# Substitutions in a minibinder against Clostridium FliT

The target is the flagellar protein FliT from Clostridium.

Target sequence: MDLDECLETYKAITLELIEKTKHGEDLEELLAQRSKVINEIGNIDFSKEELKNKISDLLILELDSELQSLVKAEKIKTKKQIDALRKNREARKNYGKIQEKPNFFSARS

Starting binder sequence: SLSSKEETLGKQIIIHFFLEAIVSGNGSAEEIIEKAREKAKENVDSEMEEEVIELIKKFAKKIEN

The predicted pose of the binder on its target:
Amino acid sequence: MDLDECLETYKAITLELIEKTKHGEDLEELLAQRSKVINEIGNIDFSKEELKNKISDLLILELDSELQSLVKAEKIKTKKQIDALRKNREARKNYGKIQEKPNFFSARS
Amino acid sequence: SLSSKEETLGKQIIIHFFLEAIVSGNGSAEEIIEKAREKAKENVDSEMEEEVIELIKKFAKKIEN
């Protein structure tokens, strides 16, 4: 594949990733495909200017920024849900054995 | 599903940084690699860090000058 074909494929996969992220679908296969495309670009001869111009023309950075925002929002939402479930579990199971370690175990987060 | 989304975020952030560095034209190949390593420490595990850095080194060599 030449550079144009590789970057257009990268864009198409990124568009699919955006749609799947919006619907909470599994991303693993598309991520693997995108990684393969990046590896293929590494095997092609091109100039820095050629790569720069094509990335700009295809709006790849804008699409990638959108994807990152969507994935980050899903990560934060999921973390809040897990934390809430842990607090509920702790409150409900006070008479169950739940804490083998004191609350001093902090992730330093 | 949480783990898959964390990997997506980490990998995408590093790929985005690499593409942005190429488009901006700022810095040498060494500077791009160093900044990518900093991004990788923030977003991926150490094993994934080495994999992503090897990929970035390959590209930096290709577009050097």

Every structure and binding outcome described here is a computational prediction, not a measurement.

1. When introduced together into this binder, glutamate in place of Gln12, glutamine in place of Ile22 and glutamate in place of Ile63 are predicted to impair binding. In the parent sequence, Gln12 rests against the target's Leu67, Ile22 against its Leu51, and Ile63 against its Phe46 and Lys48. The mutant cannot be placed on the target with confidence, so there are no new contacts to inspect. Putting polar or charged groups against these largely greasy surfaces is plausibly costly, but no one substitution can be blamed. The parent sequence stays.

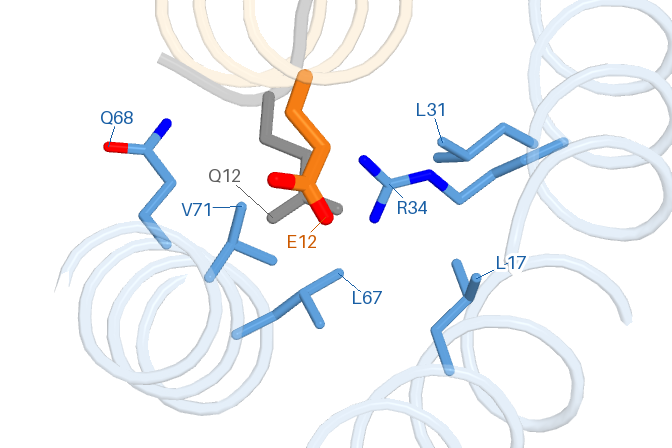
Glutamate in place of Gln12, with the old side chain in gray, the new one in orange and target residues, including Leu31, Arg34 and Leu67, in blue. Each close-up shows one of several predicted models, with close polar atoms joined by dashes; a bond that most other predictions lack is treated as absent in the text.

2. When you put glutamate in place of Lys58, predicted affinity for the target falls. The lysine, on the binder's third helix, lies over the target's Gly42 and hydrogen bonds to its Asn43, whereas the mutant has no reliable binding orientation. One possible explanation is the reversed charge, since the target's acidic Asp45 lies on the same stretch. We keep the lysine.

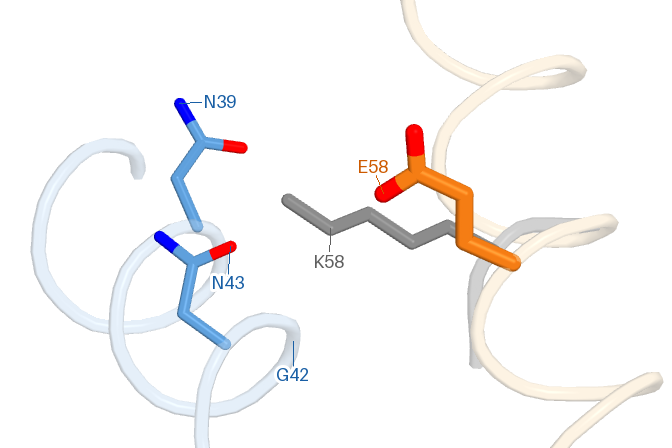
Glutamate in place of Lys58, shown with the target's Asn39, Gly42 and Asn43.

3. The mutant with methionine in place of Ile22, glutamine in place of Val23 and isoleucine in place of Lys62 is predicted to perform worse than the parent sequence. Ile22 and Val23 normally cover the target's Leu51, Ile55 and Leu61. Lys62 reaches the target's loop, hydrogen bonding to the Ile44 backbone, pairing with Asp45 and lying against Phe46. Isoleucine can make neither polar interaction, which may matter, but the modelled complex is too uncertain to separate the effects. None of the three is kept.

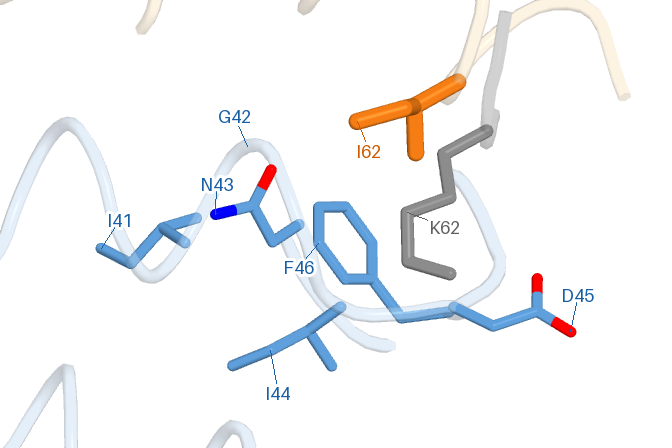
Isoleucine in place of Lys62, shown with target residues Ile41 through Phe46.

4. Introduced on its own, glutamine in place of His16 is predicted to weaken binding. The histidine projects from the binder's first helix among the target's Leu61, Asp64, Ser65 and Gln68, and hydrogen bonds to Asp64. With glutamine, no dependable complex emerges. Glutamine can also donate a hydrogen bond, so I infer that the shape and rigidity of the ring count as well. His16 stays.

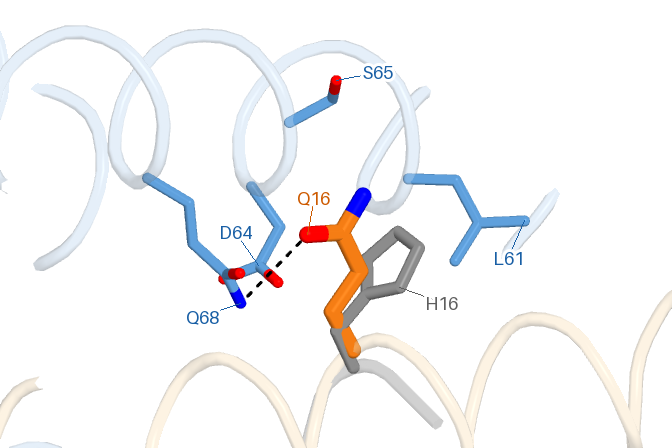
Glutamine in place of His16, shown with the target's Leu61, Asp64, Ser65 and Gln68.

5. With glutamine in place of Val23 as the only change, predicted affinity holds. Valine touches the target's Ile55 and Leu61, and glutamine retains only Leu61. Elsewhere, the binder's Gln12 picks up the target's Ile38 and Leu31 backbone, while the binder's Leu19 and Leu55 lose the target's Tyr10 and Asn39, respectively. Position 23 evidently tolerates a polar group, so this substitution alone is unlikely to explain mutant 3. The parent sequence is unchanged.

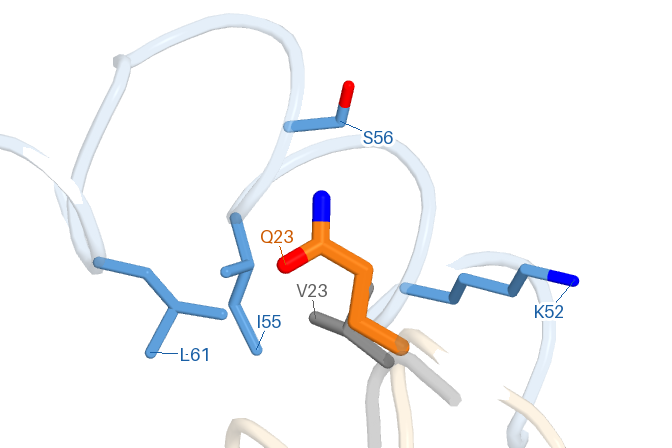
Glutamine in place of Val23, shown with the target's Lys52, Ile55, Ser56 and Leu61.

6. Against the target, the mutant with methionine in place of Ile22, tyrosine in place of Phe59 and valine in place of Ile63 is predicted to do worse than the parent sequence. Phe59 sits on a nonpolar patch formed by the target's Ile38, Ile41 and Gly42, where a tyrosine hydroxyl might be hard to accommodate. However, the mutant does not dock convincingly, and it shares Met22 with mutant 3, so the cause remains open. It is set aside.

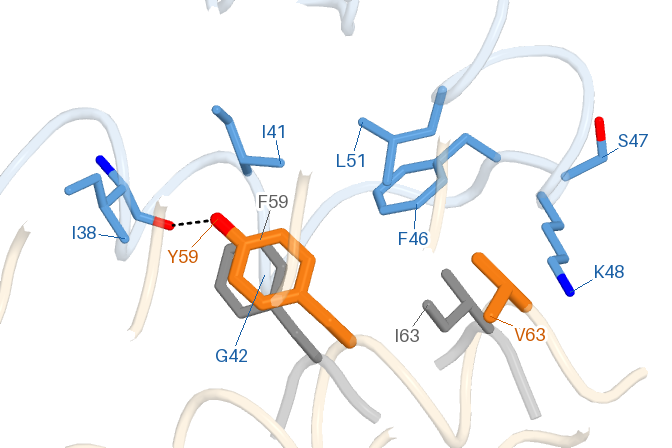
Tyrosine in place of Phe59 and valine in place of Ile63, shown with target residues including Ile38, Ile41, Phe46 and Lys48.

7. When introduced together, arginine in place of Ser4, arginine in place of Ile13 and valine in place of Ile22 are predicted to improve binding. Val22 keeps the isoleucine's contact with the target's Leu51 and adds Lys52. The arginines do little directly: Arg4 finds no steady partner where serine grazed the target's Glu28, and Arg13 only brushes the Gln68 that isoleucine lay against. The binder's Lys5 gains a salt bridge to the target's Asp26, and both Lys5 and Leu9 now meet the target's Leu31. The binder's His16, Leu19 and Leu55 lose contact with the target's Gln68, Tyr10 and Asn39, respectively. This suggests a small reseating, perhaps helped by extra positive charge facing an acidic target, though the credit cannot be divided. This mutant becomes the parent sequence.

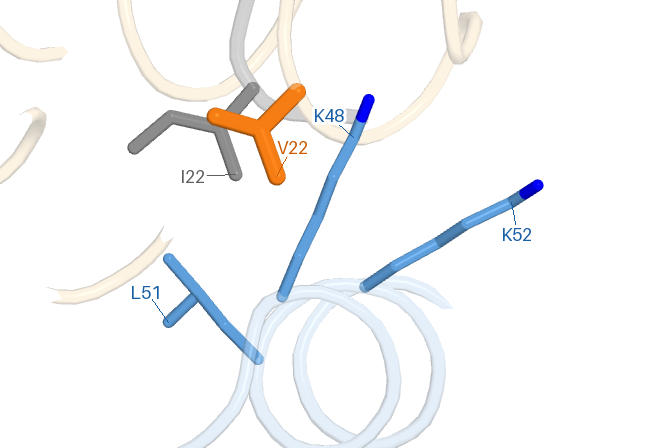
Valine in place of Ile22, shown with the target's Lys48, Leu51 and Lys52.

8. When you put phenylalanine in place of Ile15, predicted affinity rises. In the current parent sequence, the isoleucine reaches only the target's Ile38. The ring spans both Ile38 and Tyr10, and the binder's Phe18 also comes to rest on the target's Leu51. The likely explanation is that the larger aromatic side chain fills hydrophobic space the isoleucine left open. Phe15 is carried forward.

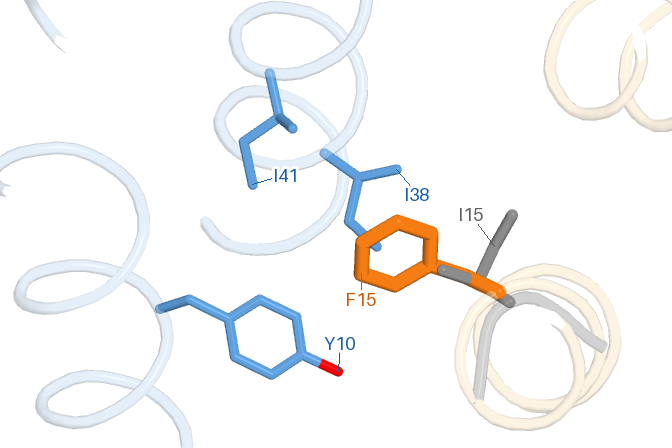
Phenylalanine in place of Ile15, shown with the target's Tyr10, Ile38 and Ile41.

9. The mutant with proline in place of Lys58 is predicted to perform on par with the parent sequence. The lysine's hydrogen bonds to the target's Asn43 and Gly42 backbone disappear, and proline makes no lasting contact, although the binder's Arg13 settles against the target's Gln68. Those bonds therefore seem dispensable here. That fits the idea that glutamate's charge was the trouble in mutant 2, though the parent sequence has changed since then. Proline tends to strain a helix and offers no gain, and Lys58 stays.

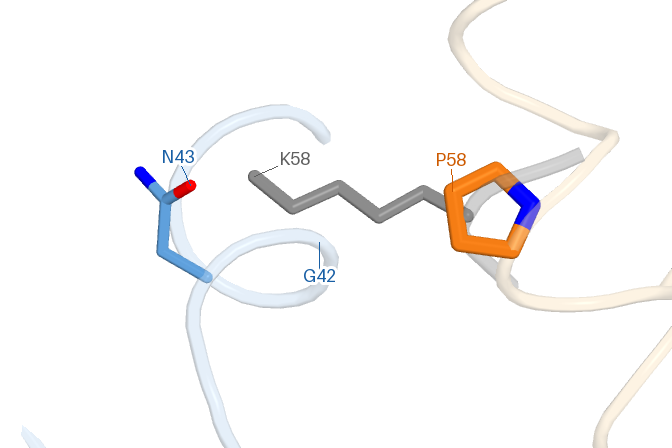
Proline in place of Lys58, shown with the target's Gly42 and Asn43.

10. When introduced into this binder, arginine in place of Glu20 is predicted to strengthen binding. Both side chains lie against the target's Leu61, so the contacts do not explain the difference. My reading is electrostatic: the target's Asp64 is one helical turn from Leu61, and a positive charge should suit that neighborhood better than a negative one. Arg20 joins the parent sequence.

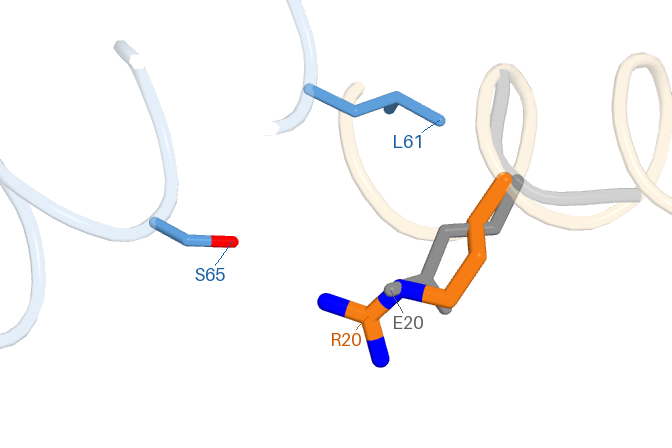
Arginine in place of Glu20, shown with the target's Leu61 and Ser65.

11. Put glutamine in place of Glu6, and predicted affinity falls. The glutamate, near the start of the first helix, forms a salt bridge with the target's Lys75, whereas neutral glutamine holds no steady contact. The binder's Leu9 gains the target's Val71, but that apparently does not make up for losing the charge pair in this parent sequence. Glu6 is retained.

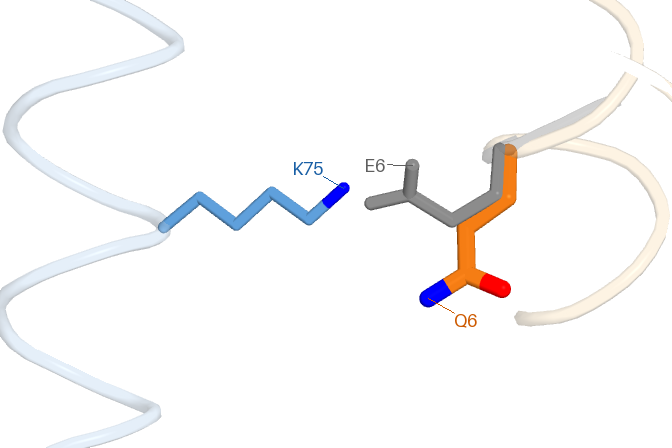
Glutamine in place of Glu6, shown with the target's Lys75.

12. Against the target, the mutant with leucine in place of Phe59 is predicted to outperform the parent sequence. The phenylalanine touches the target's Ile38, Ile41 and Gly42, while leucine touches just Ile41, so added contact is not the reason. A smaller side chain that is still hydrophobic may let the third helix sit more comfortably. That would be consistent with the bulkier tyrosine of mutant 6, although tyrosine was never tested alone. Leu59 is carried forward.

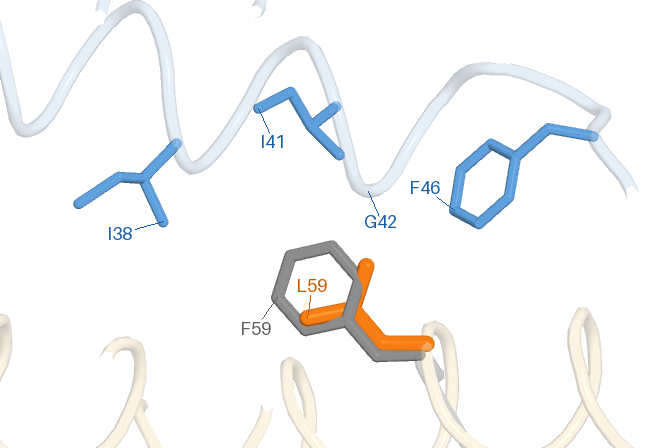
Leucine in place of Phe59, shown with the target's Ile38, Ile41, Gly42 and Phe46.

13. Introduced together, leucine in place of Thr8, leucine in place of Gly27 and valine in place of Ile63 are predicted to improve binding. Leu8 extends the threonine's contact with the target's Leu31 to Ala32, bringing more hydrocarbon to a nonpolar surface. Position 27, in a binder loop, stays off the target, and Val63 meets the target's Lys48 just as isoleucine did. Nearby, the binder's Arg4, Leu9 and Lys11 engage the target's Glu28, Val71 and Ser35, respectively, while its Lys5 releases Leu31 and its Gln12 releases Ser35. Leu8 is the most visible change at the interface, but its contribution is not isolated. All three enter the parent sequence.

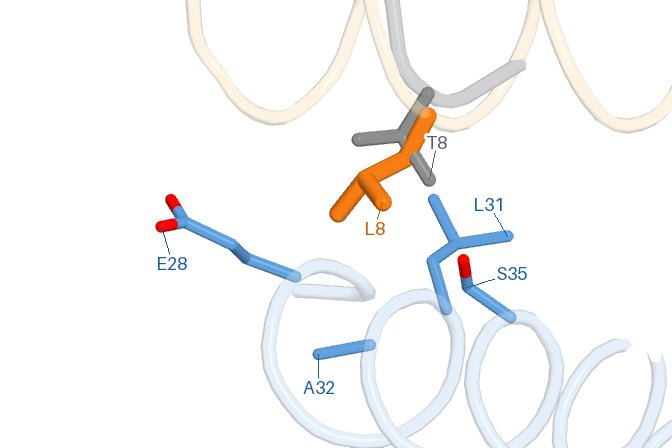
Leucine in place of Thr8, shown with the target's Glu28, Leu31, Ala32 and Ser35.

14. When you combine histidine in place of Leu19, lysine in place of Glu51 and phenylalanine in place of Lys62, predicted affinity falls steeply. Leu19 lies on the target's Leu51 and Ile55. The more polar histidine leaves Leu51 and sits among the target's Tyr10, Ile55, Ile60 and Leu61, a mostly hydrophobic setting. Phe62 rests on the target's Asp45 and Phe46 but cannot replace the lysine's hydrogen bonds to the backbone of Gly42 and Ile44. The binder's Glu51 only skims the target's Asn39, and lysine there has no regular partner. Farther off, the binder's Gln12 loses the target's Leu31 and Ile38, and its Arg13 approaches the like-charged Lys75, even as its Glu6 pairs with that lysine. Positions 19 and 62 are the likeliest causes, though neither is tested separately here. The parent sequence stands.

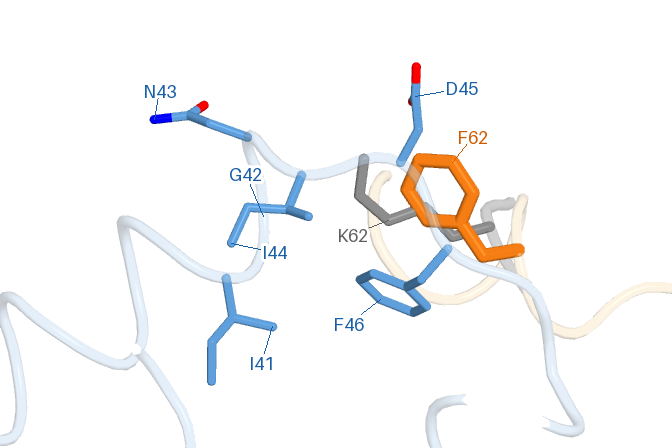
Phenylalanine in place of Lys62, shown with target residues Ile41 through Phe46.

15. The mutant with arginine in place of Lys58 is predicted to match the parent sequence. It trades a hydrogen bond to the target's Asn43 for one to the Gly42 backbone and keeps the positive charge. Together with the proline and glutamate mutants, this suggests a permissive position where an acidic side chain is the main thing to avoid. Lys58 remains.

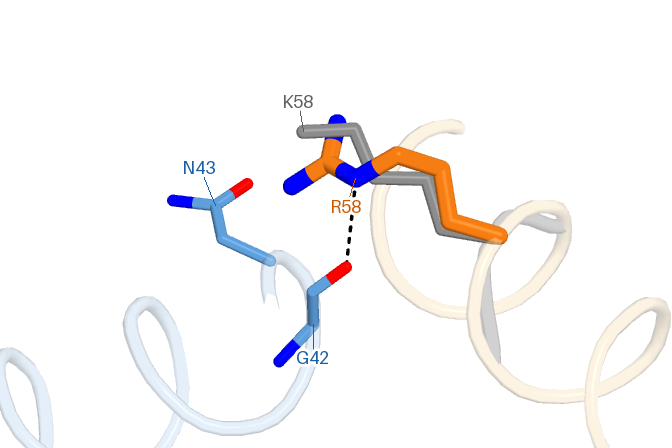
Arginine in place of Lys58, shown with the target's Gly42 and Asn43.

16. When introduced into the current parent sequence, glutamine in place of Glu6 has no appreciable effect on predicted binding. Glutamine again has no stable partner, but Glu6 now makes only glancing contact with the target's Lys75. In mutant 11 the same substitution removed a salt bridge, so its cost seems to depend on whether that bridge is formed to begin with. Glu6 stays.

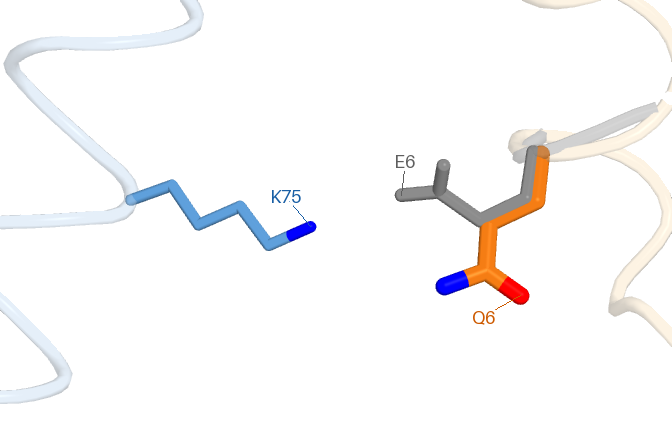
Glutamine in place of Glu6, shown with the target's Lys75.

17. When you put valine in place of Leu19, predicted affinity holds. Valine keeps the target's Ile55 and exchanges Leu51 for Leu61, while the binder's Val23 loses Ile55. This patch appears to accept either aliphatic side chain, which suggests that the histidine of mutant 14, if it contributed to that loss, did so through polarity or shape. Leu19 is retained.

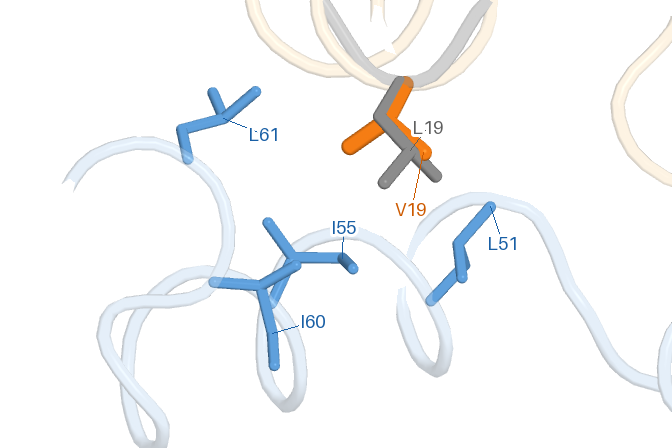
Valine in place of Leu19, shown with the target's Leu51, Ile55, Ile60 and Leu61.

The best design is mutant 13, which has a confidently modelled interface and is predicted to bind far better than the starting binder. It carries Arg4, Leu8, Arg13, Phe15, Arg20, Val22, Leu27, Leu59 and Val63.

Final binder sequence: SLSRKEELLGKQRIFHFFLRAVVSGNLSAEEIIEKAREKAKENVDSEMEEEVIELIKKLAKKVEN

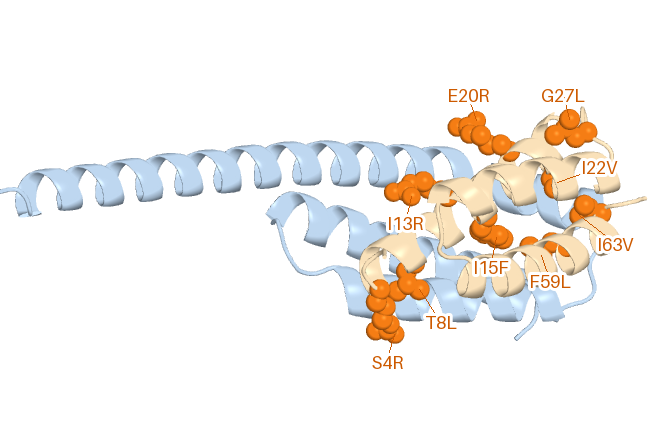
The whole final complex, with the target in pale blue, the binder in pale orange and the side chains that differ from the start as orange spheres.

For this target, the predictions favor a long hydrophobic face on the binder's first helix. Leu8 and Leu9 cover the target's Leu31, Ala32 and Val71, and an aromatic ring at position 15 spans its Tyr10 and Ile38. Phe18, Leu19, Val22 and Val23 cover the patch formed by the target's Leu51, Ile55 and Leu61, with valine acceptable at 19 and glutamine at 23. On the third helix, leucine is preferred to phenylalanine at 59, against the target's Ile41 and Gly42, and valine serves at 63, against its Lys48.

Among the polar positions, the predictions favor histidine at 16, bonded to the target's Asp64, and arginine at 20, which in the final model lies on the target's Leu61 and hydrogen bonds to its Ser65. Lys62 is worth keeping for its bonds to the target's Gly42 and Ile44 backbone, although it was only ever replaced in combination. In the final model, Arg4 also pairs with the target's Glu28, Lys11 bonds to its Ser35 and Asn39, and Gln12 to its Arg34 and Leu31 backbone. Glu6 appears to matter only when it pairs with the target's Lys75.

The predictions argue against glutamate at 20 or 58 and glutamine at 16. Less certainly, because the evidence comes from combined substitutions, they also argue against polar side chains at 19, 22 or 63, methionine at 22, glutamate at 12, tyrosine at 59 and a nonpolar side chain at 62.